# Fitting a minibinder to the immunity protein Imm6

A histidine, flanked by nonpolar side chains and glutamates, marks a largely helical site on Imm6, an immunity protein from Thermoactinomyces.

Target sequence: MTGIMFGILKVGKAGLAIAWYEHLSEDAKAAYVLCLSEKILVLTRSYPWHQLIRNMMDMCWEWVEGKKYGADDLYYQFDDEEDGLIFIEGEKEVAESPQFMLILHTILEAICYIMWQAYKYEKKDYLPQILDLVSDESIEMDFMAKIKRIHGYQEEWSERLKEYLLKNYPARSDKQIKREELLKLIS

Starting minibinder: MKTKDELFDEVLEYIEENGLSEEDAEEVIRRYRAFAAAEPDGRKYGDPMIKFLFKSVKAYLKKKRAEQ

Folding the sequences together gives this model.
């Protein structure tokens, strides 16, 4: 018997259902949400706070591609009281627009997922409180649930990324993620 | 999952427990309304964006106090 939940994709052998992203390498899971976030980040390009998000996403990509930063480095940038992301929610155009708030939250879900992956990668025995219930289920339950409500989101972007990542970055793969290749798939 | 009513009760409790002025309470409620409009009903416990809401509010209040 199959269960009904987001991410249940196939009834395979013996009727077991597993989420599609469980077939990906850990880096590919992270790259999936970051790459989709790039498509919606362009919607904020005209605002000064766009650059704060751009900078944070660049740090996240550099972690995914080559582990350039530690998990704490990512979190401290995210949480920084001057150049971090925690004040963006109070910006007038965000606080007065459900659409921009949704855009911000969708990108923040992706960033939180990368930070969570970074703490898991380093096997830290502590975790920032904001991340304590993040999991792989967050990919569908939080991130995808939000991005699908954003005006201009195209499901084809997800379909192309899933197909490519499942083929080229399967679970346990050591293949290095290259953001340029993924971004070209949905350009 | 946490409903909009349950989250709003948490917001009101925060306002009361911290003794916020009318001006500060209005700003917190304004942020809650924008959050609620962006998020669907039925949010699960511990959703990062709920924690982000309170983190953002606390940072706002801290900065405002420092400017006084």
């Amino acid at each position: 018997m199959t269960g009904i939940m987001f991410g249940i994709l196939k009834v395979g052998k013996a009727g077991l259902a597993i989420a599609w992203y469980e077939h990906l390498s850990e880096d590919a899971k992270a790259a999936y949400v970051l790459c989709l976030s790039e498509k919606i980040l362009v919607l904020t390009r005209s605002y000064p706070w766009h650059q704060l998000i751009r900078n944070m996403m660049d740090m996240c990509w550099e972690w995914v591609e080559g582990k350039k930063y530690g998990a704490d480095d990512l979190y401290y940038q995210f949480d920084d009281e001057e150049d971090g992301l925690i004040f963006i929610e109070g910006e007038k155009e965000v606080a007065e627009s459900p659409q921009f708030m949704l855009i911000l939250h969708t990108i923040l879900e992706a960033i939180c997922y990368i930070m969570w992956q970074a703490y898991k990668y380093e096997k830290k025995d502590y975790l920032p409180q904001i991340l304590d219930l993040v999991s792989d289920e967050s990919i569908e339950m939080d991130f995808m649930a939000k991005i699908k409500r954003i005006h201009g989101y195209q499901e084809e972007w997800s379909e192309r990324l899933k197909e490519y990542l499942l083929k080229n970055y399967p679970a346990r793969s050591d293949k290095q993620i290259k953001r340029e290749e993924l971004l070209k798939l949905i350009s | 999952m946490k409903t909009k009513d349950e989250l709003f009760d948490e917001v009101l409790e925060y306002i009361e427990e911290n003794g916020l002025s009318e001006e500060d309470a209005e700003e917190v409620i304004r942020r809650y309304r924008a959050f609620a409009a962006a998020e669907p009903d039925g949010r699960k416990y511990g959703d990062p964006m709920i924690k982000f809401l309170f983190k953002s509010v606390k940072a706002y209040l801290k900065k405002k106090r420092a400017e006084q």

Every structure and binding verdict here is computed, not measured. Each candidate mutates the template, the best design so far. The binder has 68 residues, and all residues named with higher numbers belong to the target.

## Candidate 1

What does G46->P/P48->G/M49->V/F52->M do to the starting design?

Prediction: Binding becomes far less likely, by the model. No reliable pose emerges, so the new contacts are unknown. In the template, F52 rests against target F78, L85, I86, E89, L108 and I130, and M49 against H105, L108 and E109. Disturbing this packing may hurt, as may moving a proline.

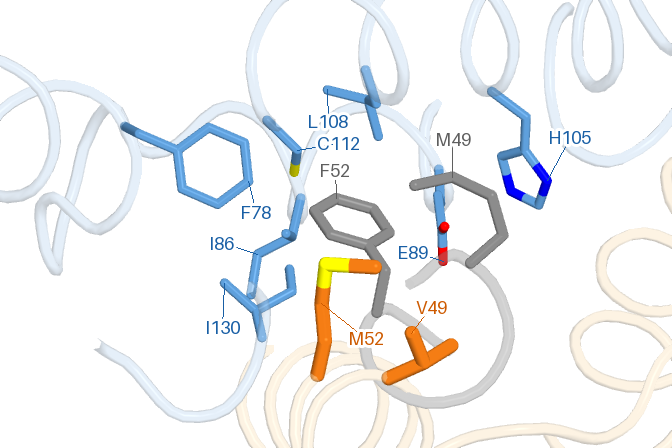
F52->M and M49->V near target F78, I86, H105 and L108, with old side chains gray, new ones orange and target residues blue. Each close-up shows one of several predicted models, with close polar atoms joined by dashes; the text follows the consensus of the predictions, so the two can differ.

## Candidate 2

How does P48->G/M49->V fare on its own?

Prediction: The model finds it less likely to bind. The pose shifts, and V49 only grazes I130, giving up methionine's packing on H105, L108 and E109. Position 48 makes little contact either way. Valine's shorter reach is a plausible cause, though it is not isolated.

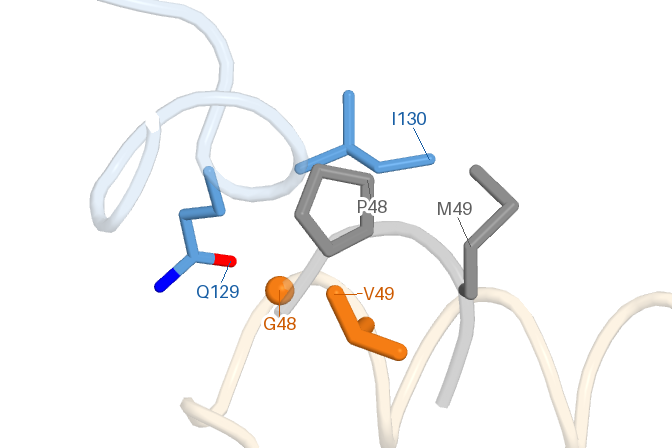
M49->V and P48->G near target Q129 and I130, with the old binder laid onto the new pose.

## Candidate 3

What follows from A34->S/D47->L/F52->L/K55->R?

Prediction: This candidate is much less likely to bind, and the model cannot place it with confidence. Leucine cannot keep D47's salt bridge to target K146, but without a pose no single mutation can be blamed.

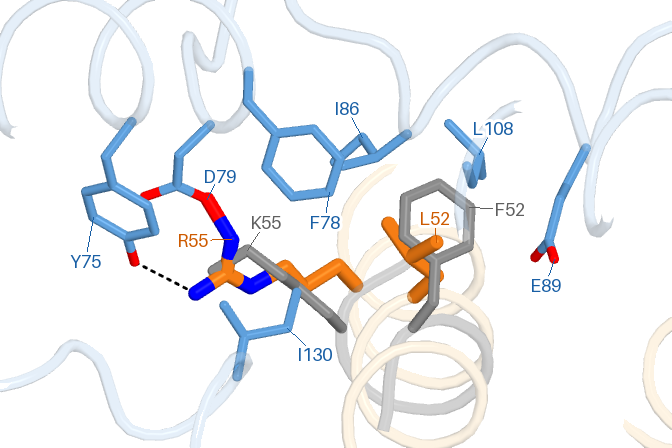
F52->L and K55->R near target Y75, D79, I86 and I130.

## Candidate 4

How does A34->T/F52->L compare with the template?

Prediction: It is more likely to bind, by the model, and becomes the template. A34 touched only A95, whereas T34 hydrogen-bonds to that residue's backbone and packs along A95 to P98 and against M101. L52 keeps I86, E89 and I130 but loses phenylalanine's other partners. Binder R30 gains a salt bridge to E96. The added contacts suggest that the benefit lies around position 34, although both mutations arrive together.

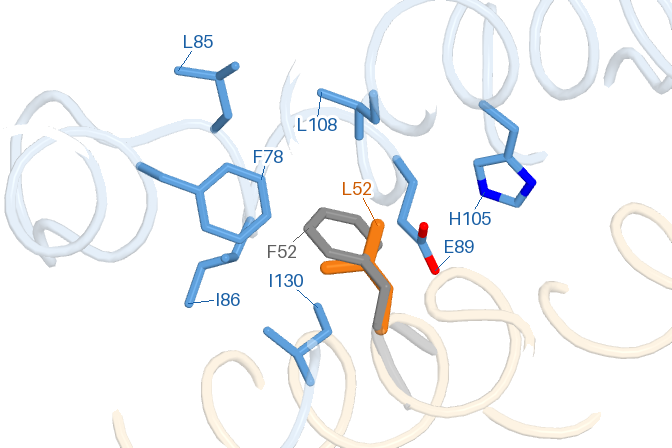
F52->L among target F78, I86, E89, L108 and I130.

## Candidate 5

What is the effect of T34->V/K55->R?

Prediction: The modelled likelihood of binding falls sharply. Valine lacks threonine's hydroxyl and loses the hydrogen bond to A95, touching only A95 and M101. R55 keeps lysine's bonds to Y75 and D79 but leaves I86, and the R30 bridge to E96 breaks. These losses may add up in this template.

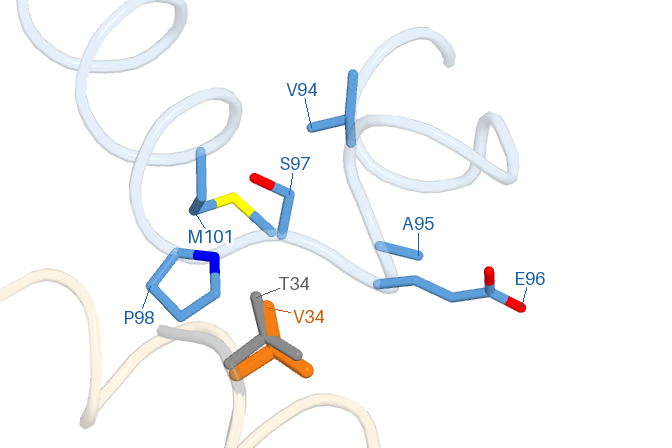
T34->V beside target A95, E96, P98 and M101.

## Candidate 6

Where does P48->G/L52->M lead?

Prediction: By the model, binding is more likely, so both mutations join T34 in the template. G48 gives up proline's packing on E109, C112 and V134, and M52 retains only I86, so the local contacts do not explain the gain. The pose shifts, however: binder M1 meets L133, F35 meets E89, and R30 hydrogen-bonds to the A95 backbone. Removing a rigid proline may let the binder settle differently.

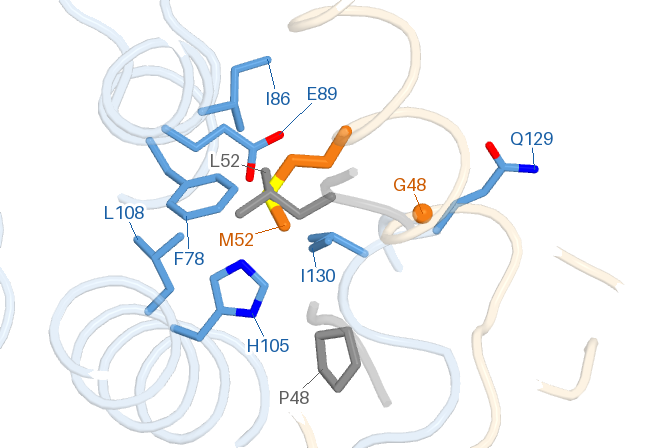
L52->M and P48->G near target I86, E89, Q129 and I130.

## Candidate 7

What happens with D47->R/G48->Y?

Prediction: The model makes binding far less likely. R47 removes a like-charge pairing with D132 but merely brushes Q129. Where glycine made little contact, Y48 hydrogen-bonds to D79 and lies against I86, Q129 and I130. Meanwhile, binder K55 loses its D79 salt bridge and A59 leaves F87, so the bulky ring may displace more useful interactions.

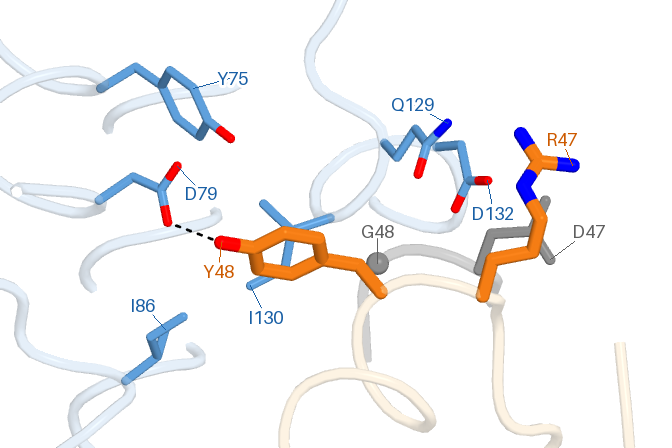
G48->Y and D47->R near target D79, I86, Q129 and D132.

## Candidate 8

How does the design respond to T34->I/A38->T/G46->S/K55->I?

Prediction: It is about as likely to bind as before, by the model, and the template stays. I34 trades the A95 hydrogen bond for broader packing, T38 adds a hydrogen bond to H105, and S46 settles against I130 and L133. I55 reaches F87 but forfeits the D79 salt bridge. Gains and losses appear to cancel.

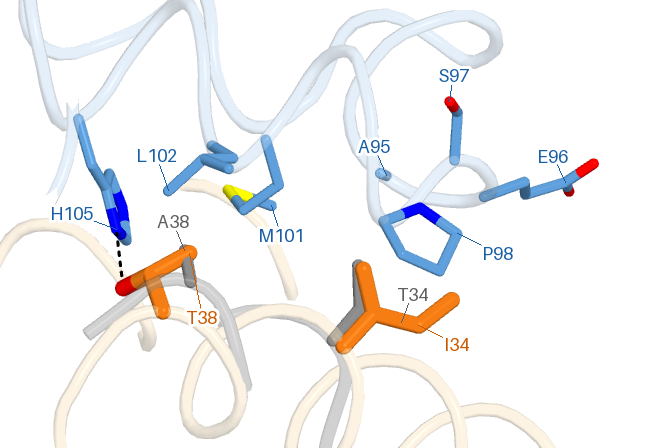
A38->T and T34->I beside target A95, M101, L102 and H105.

## Candidate 9

What comes of T34->V/A38->Q?

Prediction: Binding is much less likely in the model. V34 loses the A95 hydrogen bond, while Q38 adds one to the L102 backbone. Nearby, binder A37 loses its backbone bond to R149, and E39 its bond to H105. Glutamine may be too long to fit without unsettling its neighbours.

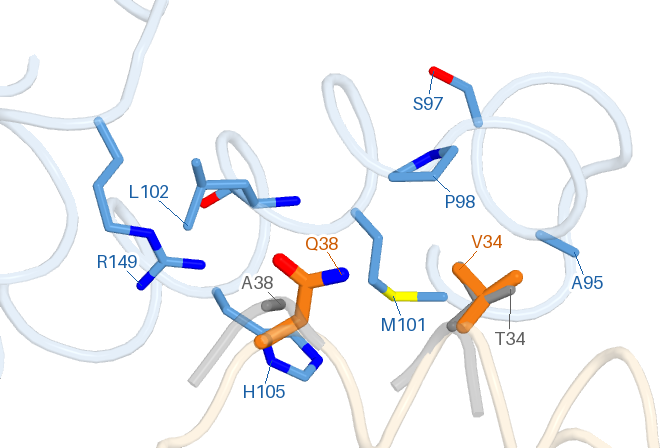
A38->Q and T34->V near target M101, L102, H105 and R149.

## Candidate 10

What does D47->N/K51->R change?

Prediction: The model rates this pair less likely to bind. N47 replaces a like-charge pairing with a backbone hydrogen bond to D132, and R51 swaps lysine's hydrogen bond to Q129 for a salt bridge with D79. These contacts look favorable and do not explain the decline.

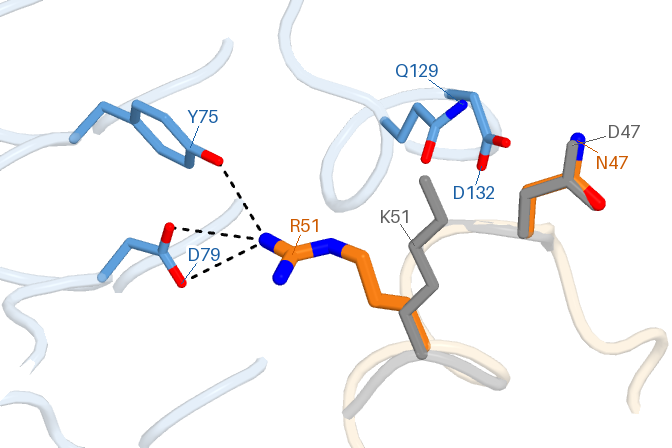
D47->N and K51->R near target Y75, D79, Q129 and D132.

## Candidate 11

How does T34->W/R43->A turn out?

Prediction: It is far less likely to bind, by the model, and has no dependable pose. Alanine cannot maintain R43's salt bridges to E109 and D142, and tryptophan may be too large for threonine's place beside A95 and M101. Either could be responsible.

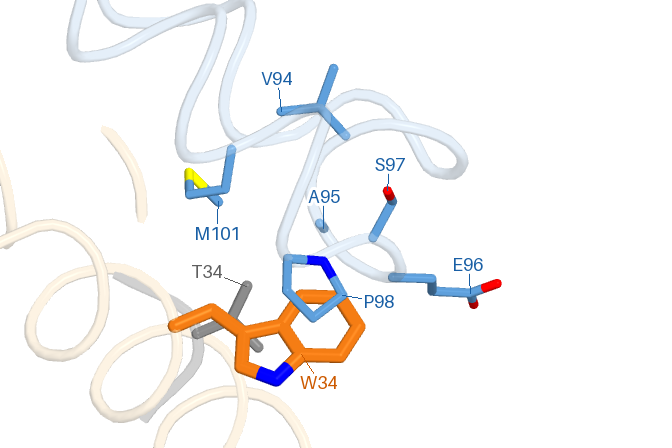
T34->W beside target A95, P98 and M101.

## Candidate 12

What results from A38->S/E39->D/D47->S/K51->R?

Prediction: The computed chance of binding drops steeply. The shorter D39 pairs with R149 instead of holding H105 and K146, and S38 also leaves H105. S47 bonds to E109 and R51 to D132, but the pose moves, undoing the M1, R30 and F35 contacts gained in candidate 6. The new bonds apparently fail to compensate.

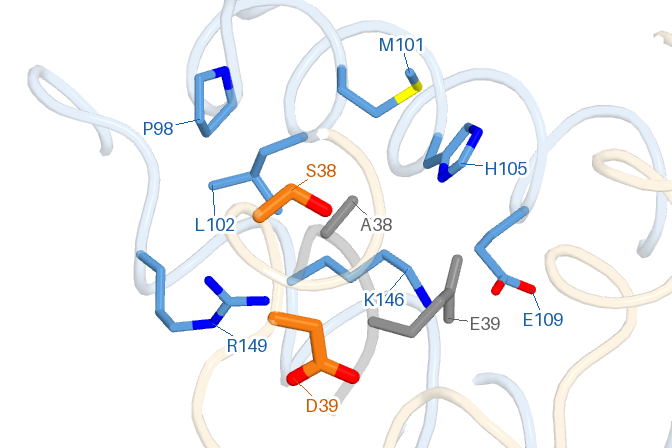
A38->S and E39->D near target M101, H105, K146 and R149.

## Candidate 13

How does R30->Y/R43->N affect the design?

Prediction: By the model, it becomes much less likely to bind. Y30 still lies against E96, with its hydrogen bond moving from the backbone of A95 to that of E96. Neutral N43 scarcely reaches D142, and the salt bridges to E109 and D142 disappear. Losing that charge pairing seems the likelier cause.

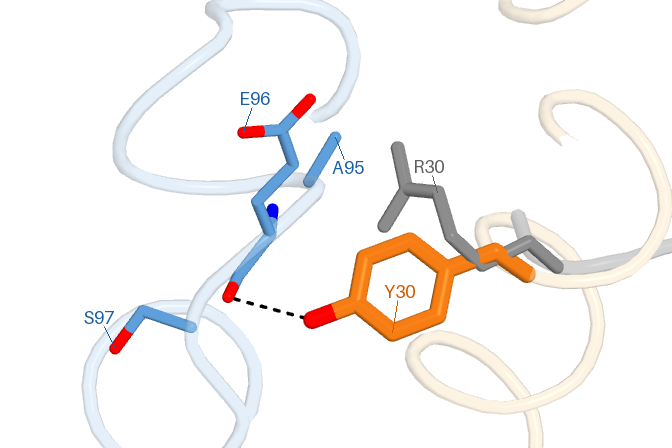
R30->Y beside target A95, E96 and S97.

## Candidate 14

What should be expected of T34->V/K55->R/S56->V/A59->R?

Prediction: The model judges it more likely to bind, and all four mutations enter the template. S56 touched only E89, whereas V56 adds nonpolar contact with I86 and F87. R59 stays on F87 and reaches the backbones of E81 and E82 with hydrogen bonds. R55 keeps the D79 bridge and moves from I86 to F87, while V34 keeps M101 but loses the A95 bond.

T34->V/K55->R fares badly in candidate 5, which points to V56 and R59 as the source of the gain, though the templates differ.

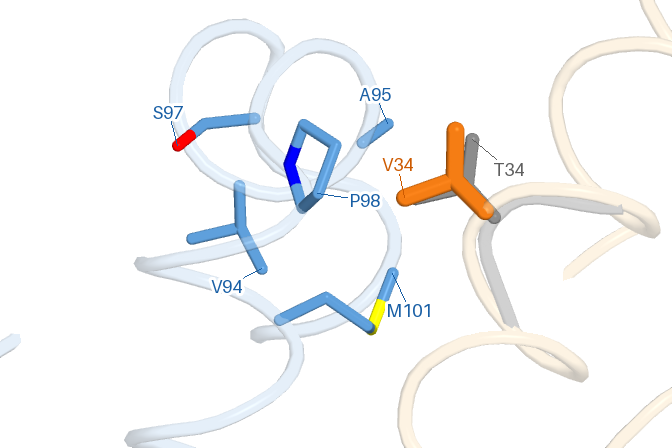
T34->V near target V94, A95, P98 and M101.

## Candidate 15

What does K44->L/R59->G do?

Prediction: Binding is less likely, by the model, so the template stands. Position 44 only skims L133 with either side chain. G59 loses arginine's contacts with E81, E82 and F87, and binder V56 also slips off F87. This supports a role for R59, although glycine may also loosen the helix.

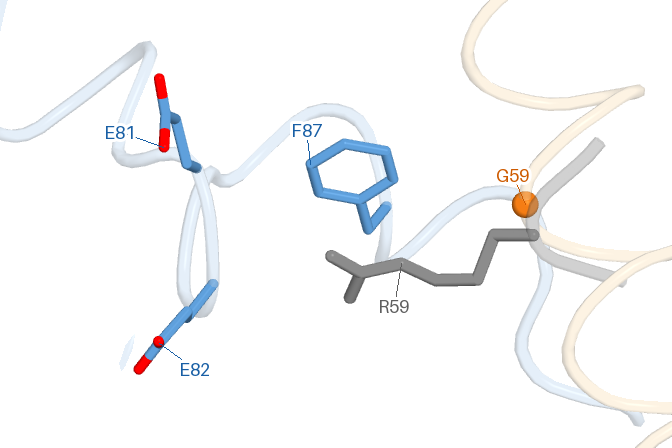
R59->G beside target E81, E82 and F87.

## What Imm6 wants from a binder

Candidate 14 is the best design overall. It carries A34->V/P48->G/F52->M/K55->R/S56->V/A59->R, has a confidently predicted interface and is, by the model, far more likely to bind than the start.

Final sequence: MKTKDELFDEVLEYIEENGLSEEDAEEVIRRYRVFAAAEPDGRKYGDGMIKMLFRVVKRYLKKKRAEQ

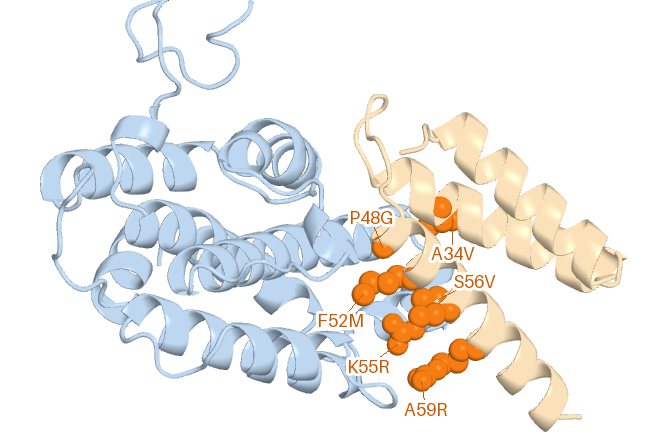
The final complex, with the target pale blue, the binder pale orange and side chains that differ from the start as orange spheres.

Along the binder's third helix, the predictions favor nonpolar side chains at 49, 52 and 56, covering target I130, I86 and F87. Long, positively charged side chains border this patch, with R55 pairing with D79 and R59 reaching the backbone of E81 and E82. Glycine at 48 is favored when it accompanies methionines at both 49 and 52.

Around target M101 and H105, they favor a modest side chain at 34 and a small one at 38. They also favor keeping E39 for H105 and K146, and R43 for the acidic pair E109 and D142.

They argue against bulk such as W34, Q38 or Y48, against shortening E39, M49 or R59, and against neutralizing R43. Each of these is tested only alongside other mutations, so the preference at any single position remains an inference.